# Substitutions in a minibinder against a MarR family regulator

The target is a MarR family transcriptional regulator from Pandoraea sputorum.

Target sequence: MGLVRRLRREAERHDIPFSQISILGAIDRFRGAANPSLLAASEGLRSSNLAALLKRLDDDGLVLRERDVSDKRKTLVSLTDRGRTKLQEHRSRRDLWLNDMIRMHLSEREQEVLFKAGTLMERLALTTEQSVPDTGNPK

Starting binder: MSYEETIKKMAEDMRELAKELKEKGYSRKEIYKELKKLMRENYPELAKNIADRIHFQIIAIELILD

Modelled complex:
Amino acid sequence: MGLVRRLRREAERHDIPFSQISILGAIDRFRGAANPSLLAASEGLRSSNLAALLKRLDDDGLVLRERDVSDKRKTLVSLTDRGRTKLQEHRSRRDLWLNDMIRMHLSEREQEVLFKAGTLMERLALTTEQSVPDTGNPK
Amino acid sequence: MSYEETIKKMAEDMRELAKELKEKGYSRKEIYKELKKLMRENYPELAKNIADRIHFQIIAIELILD
Repeated sequence: MGLVRRLRREAERHDIPFSQISILGAIDRFRGAANPSLLAASEGLRSSNLAALLKRLDDDGLVLRERDVSDKRKTLVSLTDRGRTKLQEHRSRRDLWLNDMIRMHLSEREQEVLFKAGTLMERLALTTEQSVPDTGNPK
Repeated sequence: MSYEETIKKMAEDMRELAKELKEKGYSRKEIYKELKKLMRENYPELAKNIADRIHFQIIAIELILD
């Protein structure tokens, strides 16, 4: 049993390393405004380490780097179609894994506790919004 | 559609909706409200199950904090 599970995990890992998928996710979150400096700060990486990762992603056809028309000192980083597909495949596997972990490893009571905790986390997440104009009225 | 396909579809729909609403300048509270509406209206079978509601919470919190 353990060998079969290990082999399956290794096969899934060979698709794309986690460090690369994390960068793809960050690029997607910046919605066309990503650049190496923002990505390095977002991922907590040194500029040289990020540059190496971006070069590898570029060589693999997962990202595109272009000079910013509005500021030629800056490089914009975006996902290619292949990069978007890889990110989506990873997210789908994570979603199924997460659902399985909840259903298979938590009792009904533990799920109730976790759901209540999730409600508190929702409250905290909605309370910490500081960069958006205050609408003043939660719904 | 299989249960697994439904889970994946809901998560994908949530990510696309959150991305669209963020581009339109919606607040975290407004985005969260729309994500809850998406689940209740488009995935009512999932909304009945506490495990699926937990899964929704985790994804939704991730999306509004991004």

All structures and binding outcomes here are computed predictions, with no measurements behind them.

## Ile7 to Met and Ile58 to Gln

Binder Ile7, in helix 1, rests against target Asn99, and binder Ile58, in helix 4, against target Leu98. This variant's predicted engagement with the target fades. Met7 keeps its contact, but Gln58 only grazes Leu98. A polar amide may suit that leucine poorly, though neither substitution is tested alone.

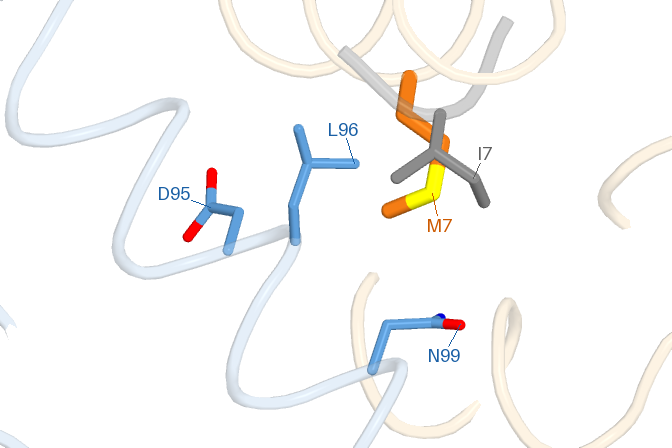
Ile7 to Met beside target Asp95, Leu96 and Asn99, with the old side chain gray, the new one orange and target residues blue. Dashes in these pictures mark polar contacts in a single prediction; the text counts only contacts that most of the models share.

## Arg28 to Glu

Binder Arg28, in helix 2, hydrogen-bonds to target Thr128 and the backbone of Ala125, and also contacts Glu129. Carrying Glu28, the design is predicted to bind more weakly than the incumbent, the best design so far. The hydrogen bonds disappear, probably because glutamate cannot donate them and brings negative charge near Glu129.

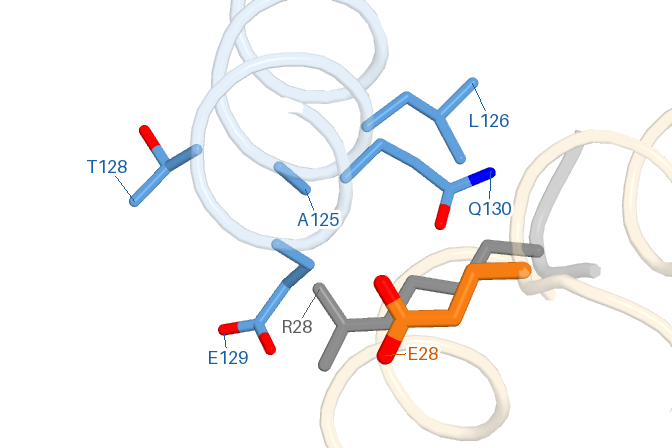
Arg28 to Glu beside target Ala125, Thr128 and Glu129.

## Ser27 to Asp and Arg53 to Ile

Binder Ser27, in a loop, brushes target Glu129, while Arg53 in helix 4 lies against target Phe115. The prediction is that the pair weakens binding. Ile53 still meets Phe115, but Asp27 has no stable contact and binder Gln57 loses its hydrogen bond to the Phe115 backbone. Repulsion between Asp27 and Glu129 may contribute.

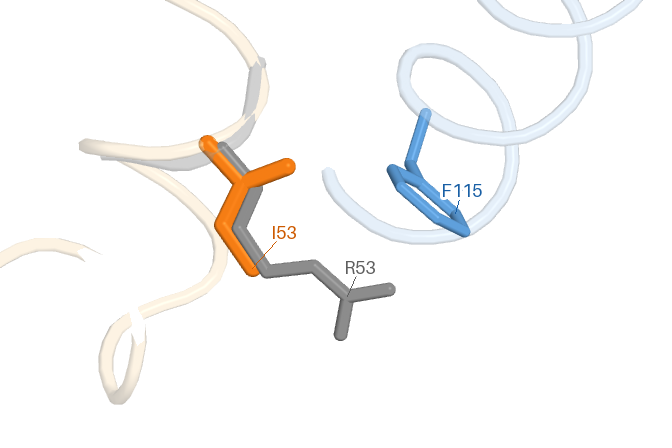
Arg53 to Ile beside target Phe115.

## Ile7 to Glu and Leu65 to Met

Binder Ile7 contacts target Asn99, and Leu65, at the end of helix 4, contacts target Ala125. Modelled engagement falls sharply. Glu7 hydrogen-bonds to Asn99 and Met65 stays on Ala125, but binder Tyr3 and Ile64 lose their packing against those residues. Disturbed neighbors may outweigh the added bond.

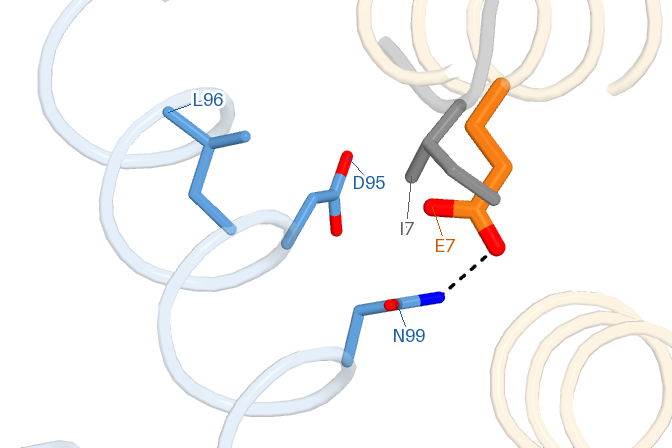
Ile7 to Glu beside target Asp95, Leu96 and Asn99.

## Ile7 to Gln and Glu12 to Lys

In binder helix 1, Ile7 touches target Asn99 and Glu12 hydrogen-bonds to target Gln88. This variant is predicted to be a much weaker binder than the incumbent. Gln7 bonds to Asn99 while binder Tyr3 loses its hold there, and Lys12 scarcely reaches Gln88. A polar residue at position 7 may compete with Tyr3.

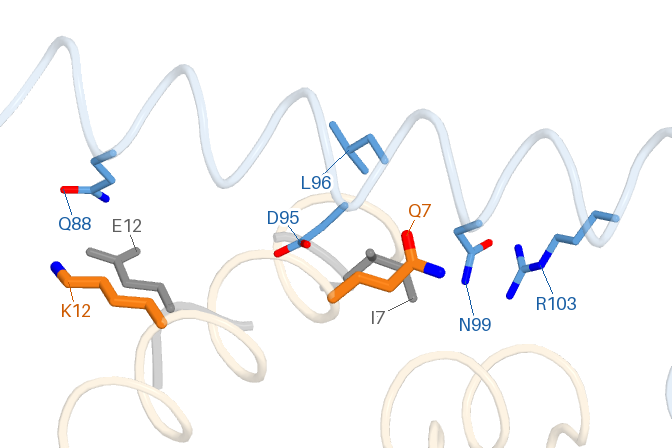
Ile7 to Gln and Glu12 to Lys beside target Gln88, Leu96 and Asn99.

## Arg15 to Glu and Glu23 to Gln

In binder helix 1, Arg15 forms a salt bridge with target Asp95, close to target Arg91 and Arg94, while Glu23 grazes target Arg31. The pair is expected to weaken binding greatly. No reliable bound arrangement emerges, so the new contacts are unknown. Reversing the charge facing Asp95 is a plausible cause.

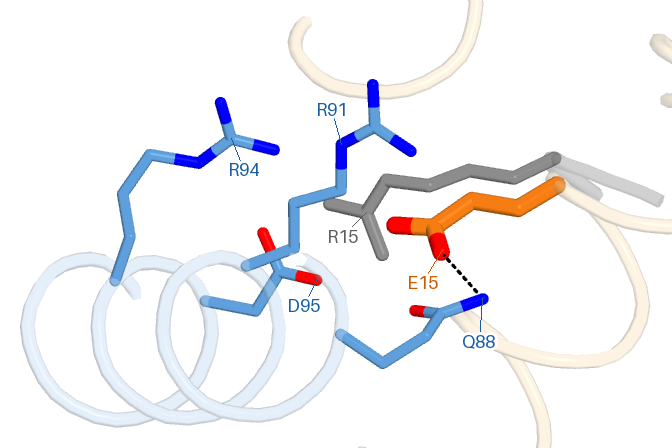
Arg15 to Glu with target Arg91, Arg94 and Asp95.

## Glu12 to Ser and Lys19 to Phe

Binder Glu12 hydrogen-bonds to target Gln88, and Lys19, further along helix 1, pairs with target Asp28. Predicted engagement intensifies, and this variant becomes the incumbent. Ser12 makes no lasting contact, while Phe19 lies against target Arg29 and Arg31. Aromatic rings pack well on arginines, which may explain the gain, although Ser12 could contribute.

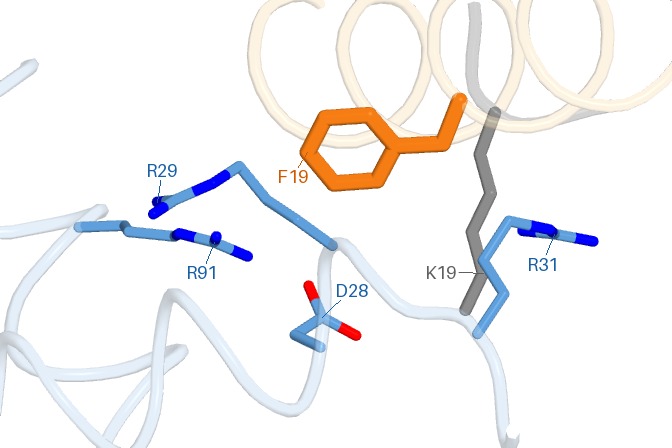
Lys19 to Phe beside target Asp28, Arg29 and Arg31.

## Glu16 to Arg and Ser27 to Lys

Binder Glu16, in helix 1, lightly touches target Arg31, as loop residue Ser27 does target Glu129. The variant is predicted to bind less well than the incumbent. Lys27 reaches Glu129, but Arg16 finds no steady partner and a salt bridge between binder Glu23 and Arg31 breaks. Extra positive charge near Arg31 may be unfavorable.

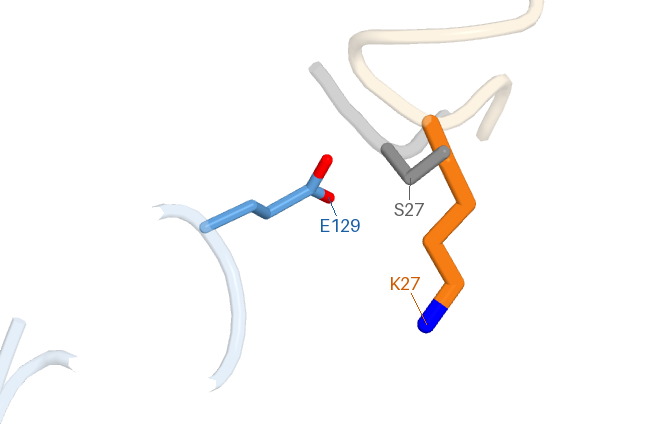
Ser27 to Lys beside target Glu129.

## Tyr3 to Phe and Leu65 to Pro

Binder Tyr3, early in helix 1, packs against and hydrogen-bonds to target Asn99 and Arg103, while Leu65 sits on target Ala125. The prediction is a large loss of binding. Phe3 keeps the packing without the bonds, and Pro65 leaves Ala125. Proline lacks a backbone amide hydrogen and may distort the end of helix 4.

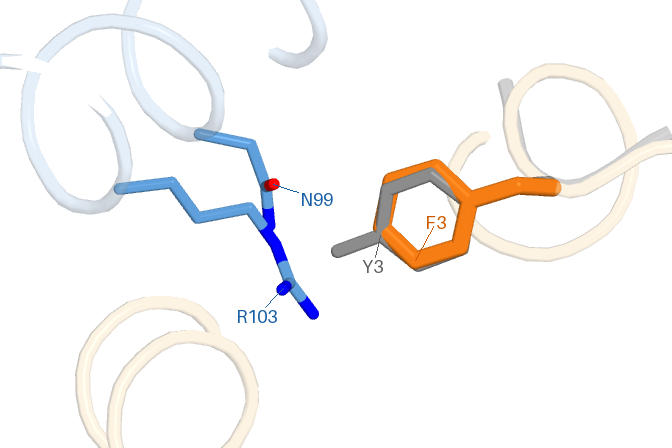
Tyr3 to Phe beside target Asn99 and Arg103.

## His55 to Asn and Leu65 to Val

In binder helix 4, His55 lies against target Asp95, Leu98 and Asn99, hydrogen-bonding to the last, and Leu65 meets target Ala125. Computed engagement drops steeply. Both replacements make only glancing contact, which suggests they are too short to fill these sites.

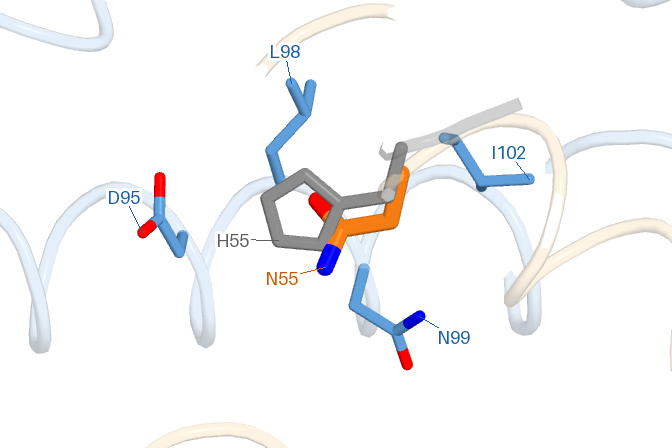
His55 to Asn beside target Asp95, Leu98 and Asn99.

## Phe19 to His and Ala51 to Tyr

Binder Phe19 covers target Arg29 and Arg31, and Ala51 in helix 4 touches target Arg103. This design is predicted to be a weaker binder than the incumbent. His19 hydrogen-bonds to Arg31 but loses Arg29. Tyr51 spreads over target Ile102, Arg103 and Gln111, while binder Tyr3 loses packing and His55 its hydrogen bond, possibly through crowding.

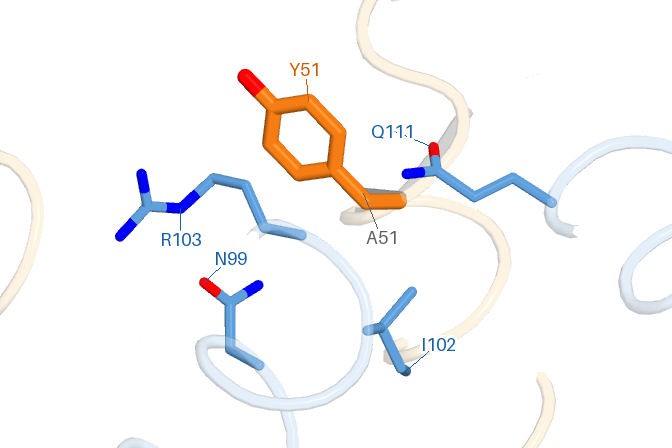
Ala51 to Tyr beside target Ile102, Arg103 and Gln111.

## Phe19 to Gln and Ile59 to Met

Binder Phe19 rests on target Arg29 and Arg31, and Ile59 in helix 4 skims target Asp95. The pair is expected to weaken binding. Met59 remains peripheral, while Gln19 touches Arg31 and hydrogen-bonds to the Arg29 backbone. That bond apparently does not make up for the phenyl ring.

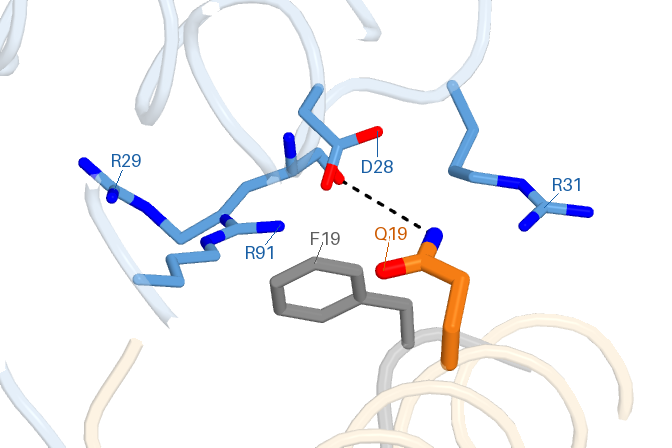
Phe19 to Gln beside target Arg29 and Arg31.

## His55 to Phe

Binder His55 contacts target Asp95, Leu98 and Asn99, with a hydrogen bond to Asn99. Predicted engagement strengthens, making this variant the incumbent. Phe55 packs against the same residues without the bond. Since it is the only substitution, the gain belongs to it, probably because a larger, nonpolar ring fits better beside Leu98.

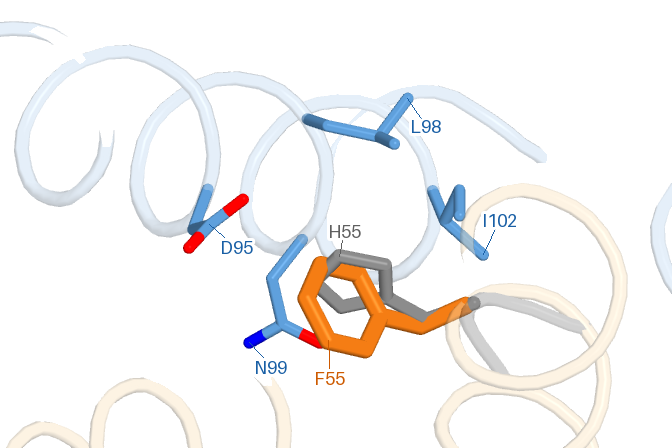
His55 to Phe beside target Asp95, Leu98 and Asn99.

## Ile50 to Leu and Phe55 to Ser

In binder helix 4, Ile50 contacts target Gln111, Glu112 and Phe115, and Phe55 covers target Asp95, Leu98 and Asn99. The variant is predicted to bind far more weakly than the incumbent. Leu50 preserves its contacts, whereas Ser55 offers only a hydrogen bond to Asn99. Losing the ring's bulk is the likelier cause.

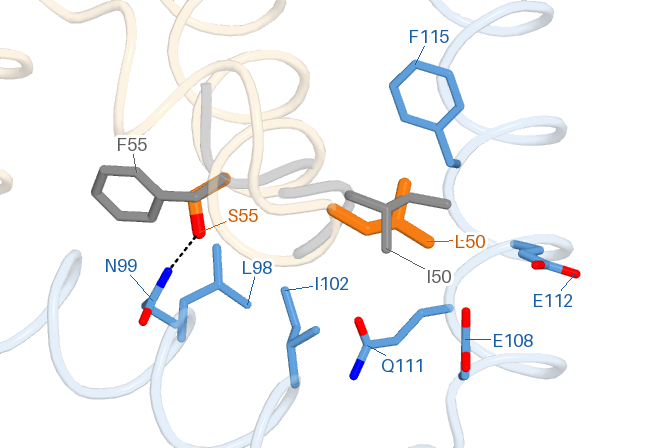
Ile50 to Leu and Phe55 to Ser beside target Leu98, Asn99, Gln111 and Phe115.

## Glu20 to Asp and Glu23 to Ala

Late in binder helix 1, Glu20 grazes target Arg31, while Glu23 packs against it and forms a salt bridge. The prediction is that the pair strengthens binding, and both are carried forward. Asp20 takes over the salt bridge and Ala23 keeps the packing. The charge may be better placed at position 20, though the two effects cannot be separated.

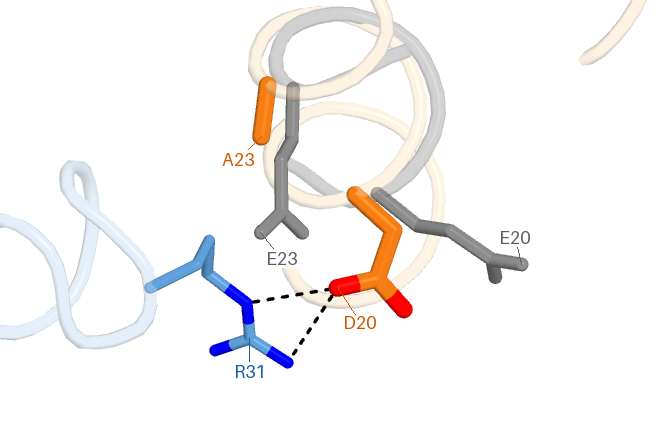
Glu20 to Asp and Glu23 to Ala beside target Arg31.

## Tyr32 to Met and Ile59 to Val

Binder Tyr32, in helix 2, hydrogen-bonds to target Glu122 and contacts Leu126, while Ile59 brushes target Asp95 and Leu98. Modelled engagement remains about steady, so the incumbent stays. Met32 keeps only packing on Glu122, and Val59 loses touch. A new salt bridge from binder Lys36 to Glu122 may compensate.

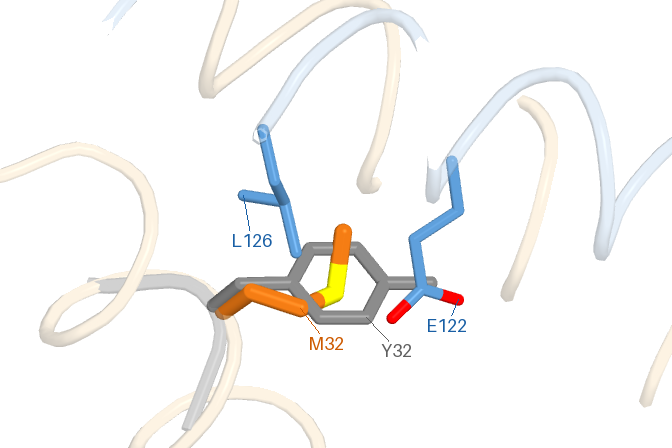
Tyr32 to Met beside target Glu122 and Leu126.

## Lys8 to Val and Ile50 to Leu

Binder Lys8, in helix 1, lies on target Ser92 and Leu96, and Ile50 on target Gln111, Glu112 and Phe115. The variant is predicted to bind much like the incumbent and is not retained. Both replacements keep the same partners, suggesting that these sites mainly need hydrocarbon contact.

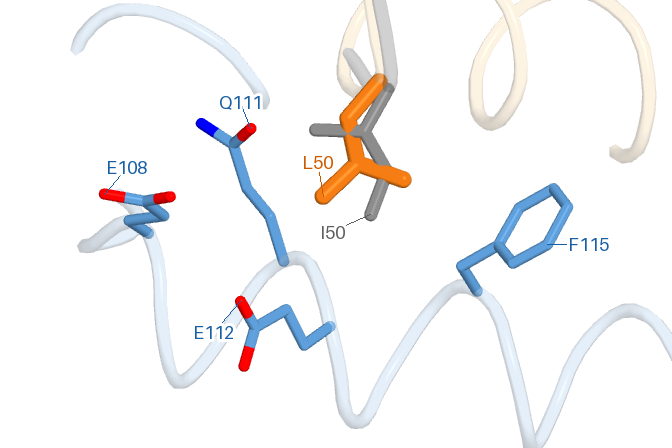
Ile50 to Leu beside target Gln111, Glu112 and Phe115.

## Tyr3 to Phe and Lys29 to Glu

Binder Tyr3 contacts target Asn99 and Arg103, hydrogen-bonding to Asn99, and Lys29 in helix 2 touches target Leu126. The pair is expected to leave binding about unchanged, and the incumbent stands. Phe3 retains the packing, Glu29 only grazes the target, and binder Asp52 gains a bond to Asn99. The tyrosine hydroxyl thus seems dispensable, pointing to Pro65 in the earlier Phe3 variant's decline.

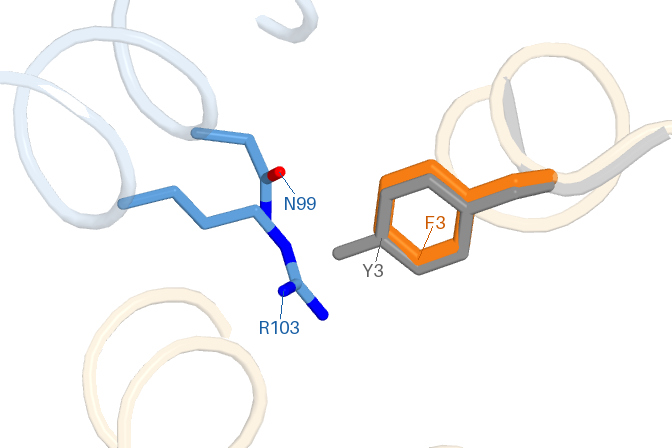
Tyr3 to Phe beside target Asn99 and Arg103.

## The resulting design

The best design carries Glu12 to Ser, Lys19 to Phe, Glu20 to Asp, Glu23 to Ala and His55 to Phe. It is predicted to bind far better than the starting design, with a confidently modelled interface.

Final binder: MSYEETIKKMASDMRELAFDLKAKGYSRKEIYKELKKLMRENYPELAKNIADRIFFQIIAIELILD

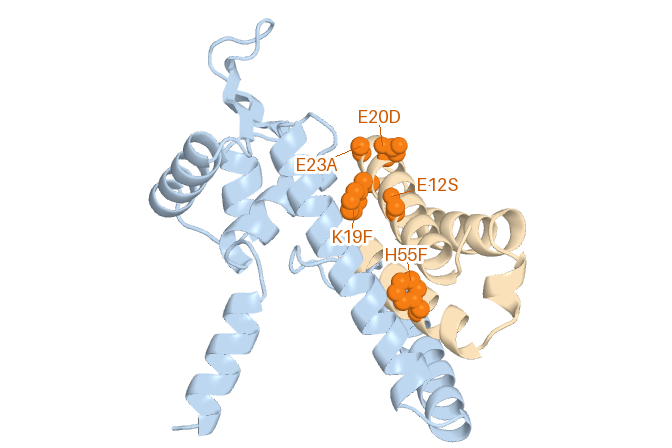
The final complex, with the target pale blue, the binder pale orange and the side chains that differ from the start as orange spheres.

## What the predictions favor

The predictions favor a largely nonpolar binder helix 4, with Ile50, Ile54, Ile58, Ile61, Ile64 and Leu65 along the target surface from Leu98 to Leu126, although several of these are never varied. Position 55 does best with phenylalanine against target Leu98. In helix 1, they favor Ile7 and an aromatic residue at position 3 beside target Asn99, and Phe19, Asp20 and Ala23 around target Arg31. Binder Arg28 supplies hydrogen bonds near target Ala125 and Thr128, and Arg15 pairs with target Asp95. Binder positions 8, 32, 50 and 59 appear more tolerant.

The predictions disfavor glutamate at binder position 28 and, on evidence from paired substitutions, glutamate at 15, small side chains at 55, polar ones at 7, 19 or 58, and replacing Leu65. Trading close packing for a hydrogen bond repeatedly accompanies weaker predicted binding.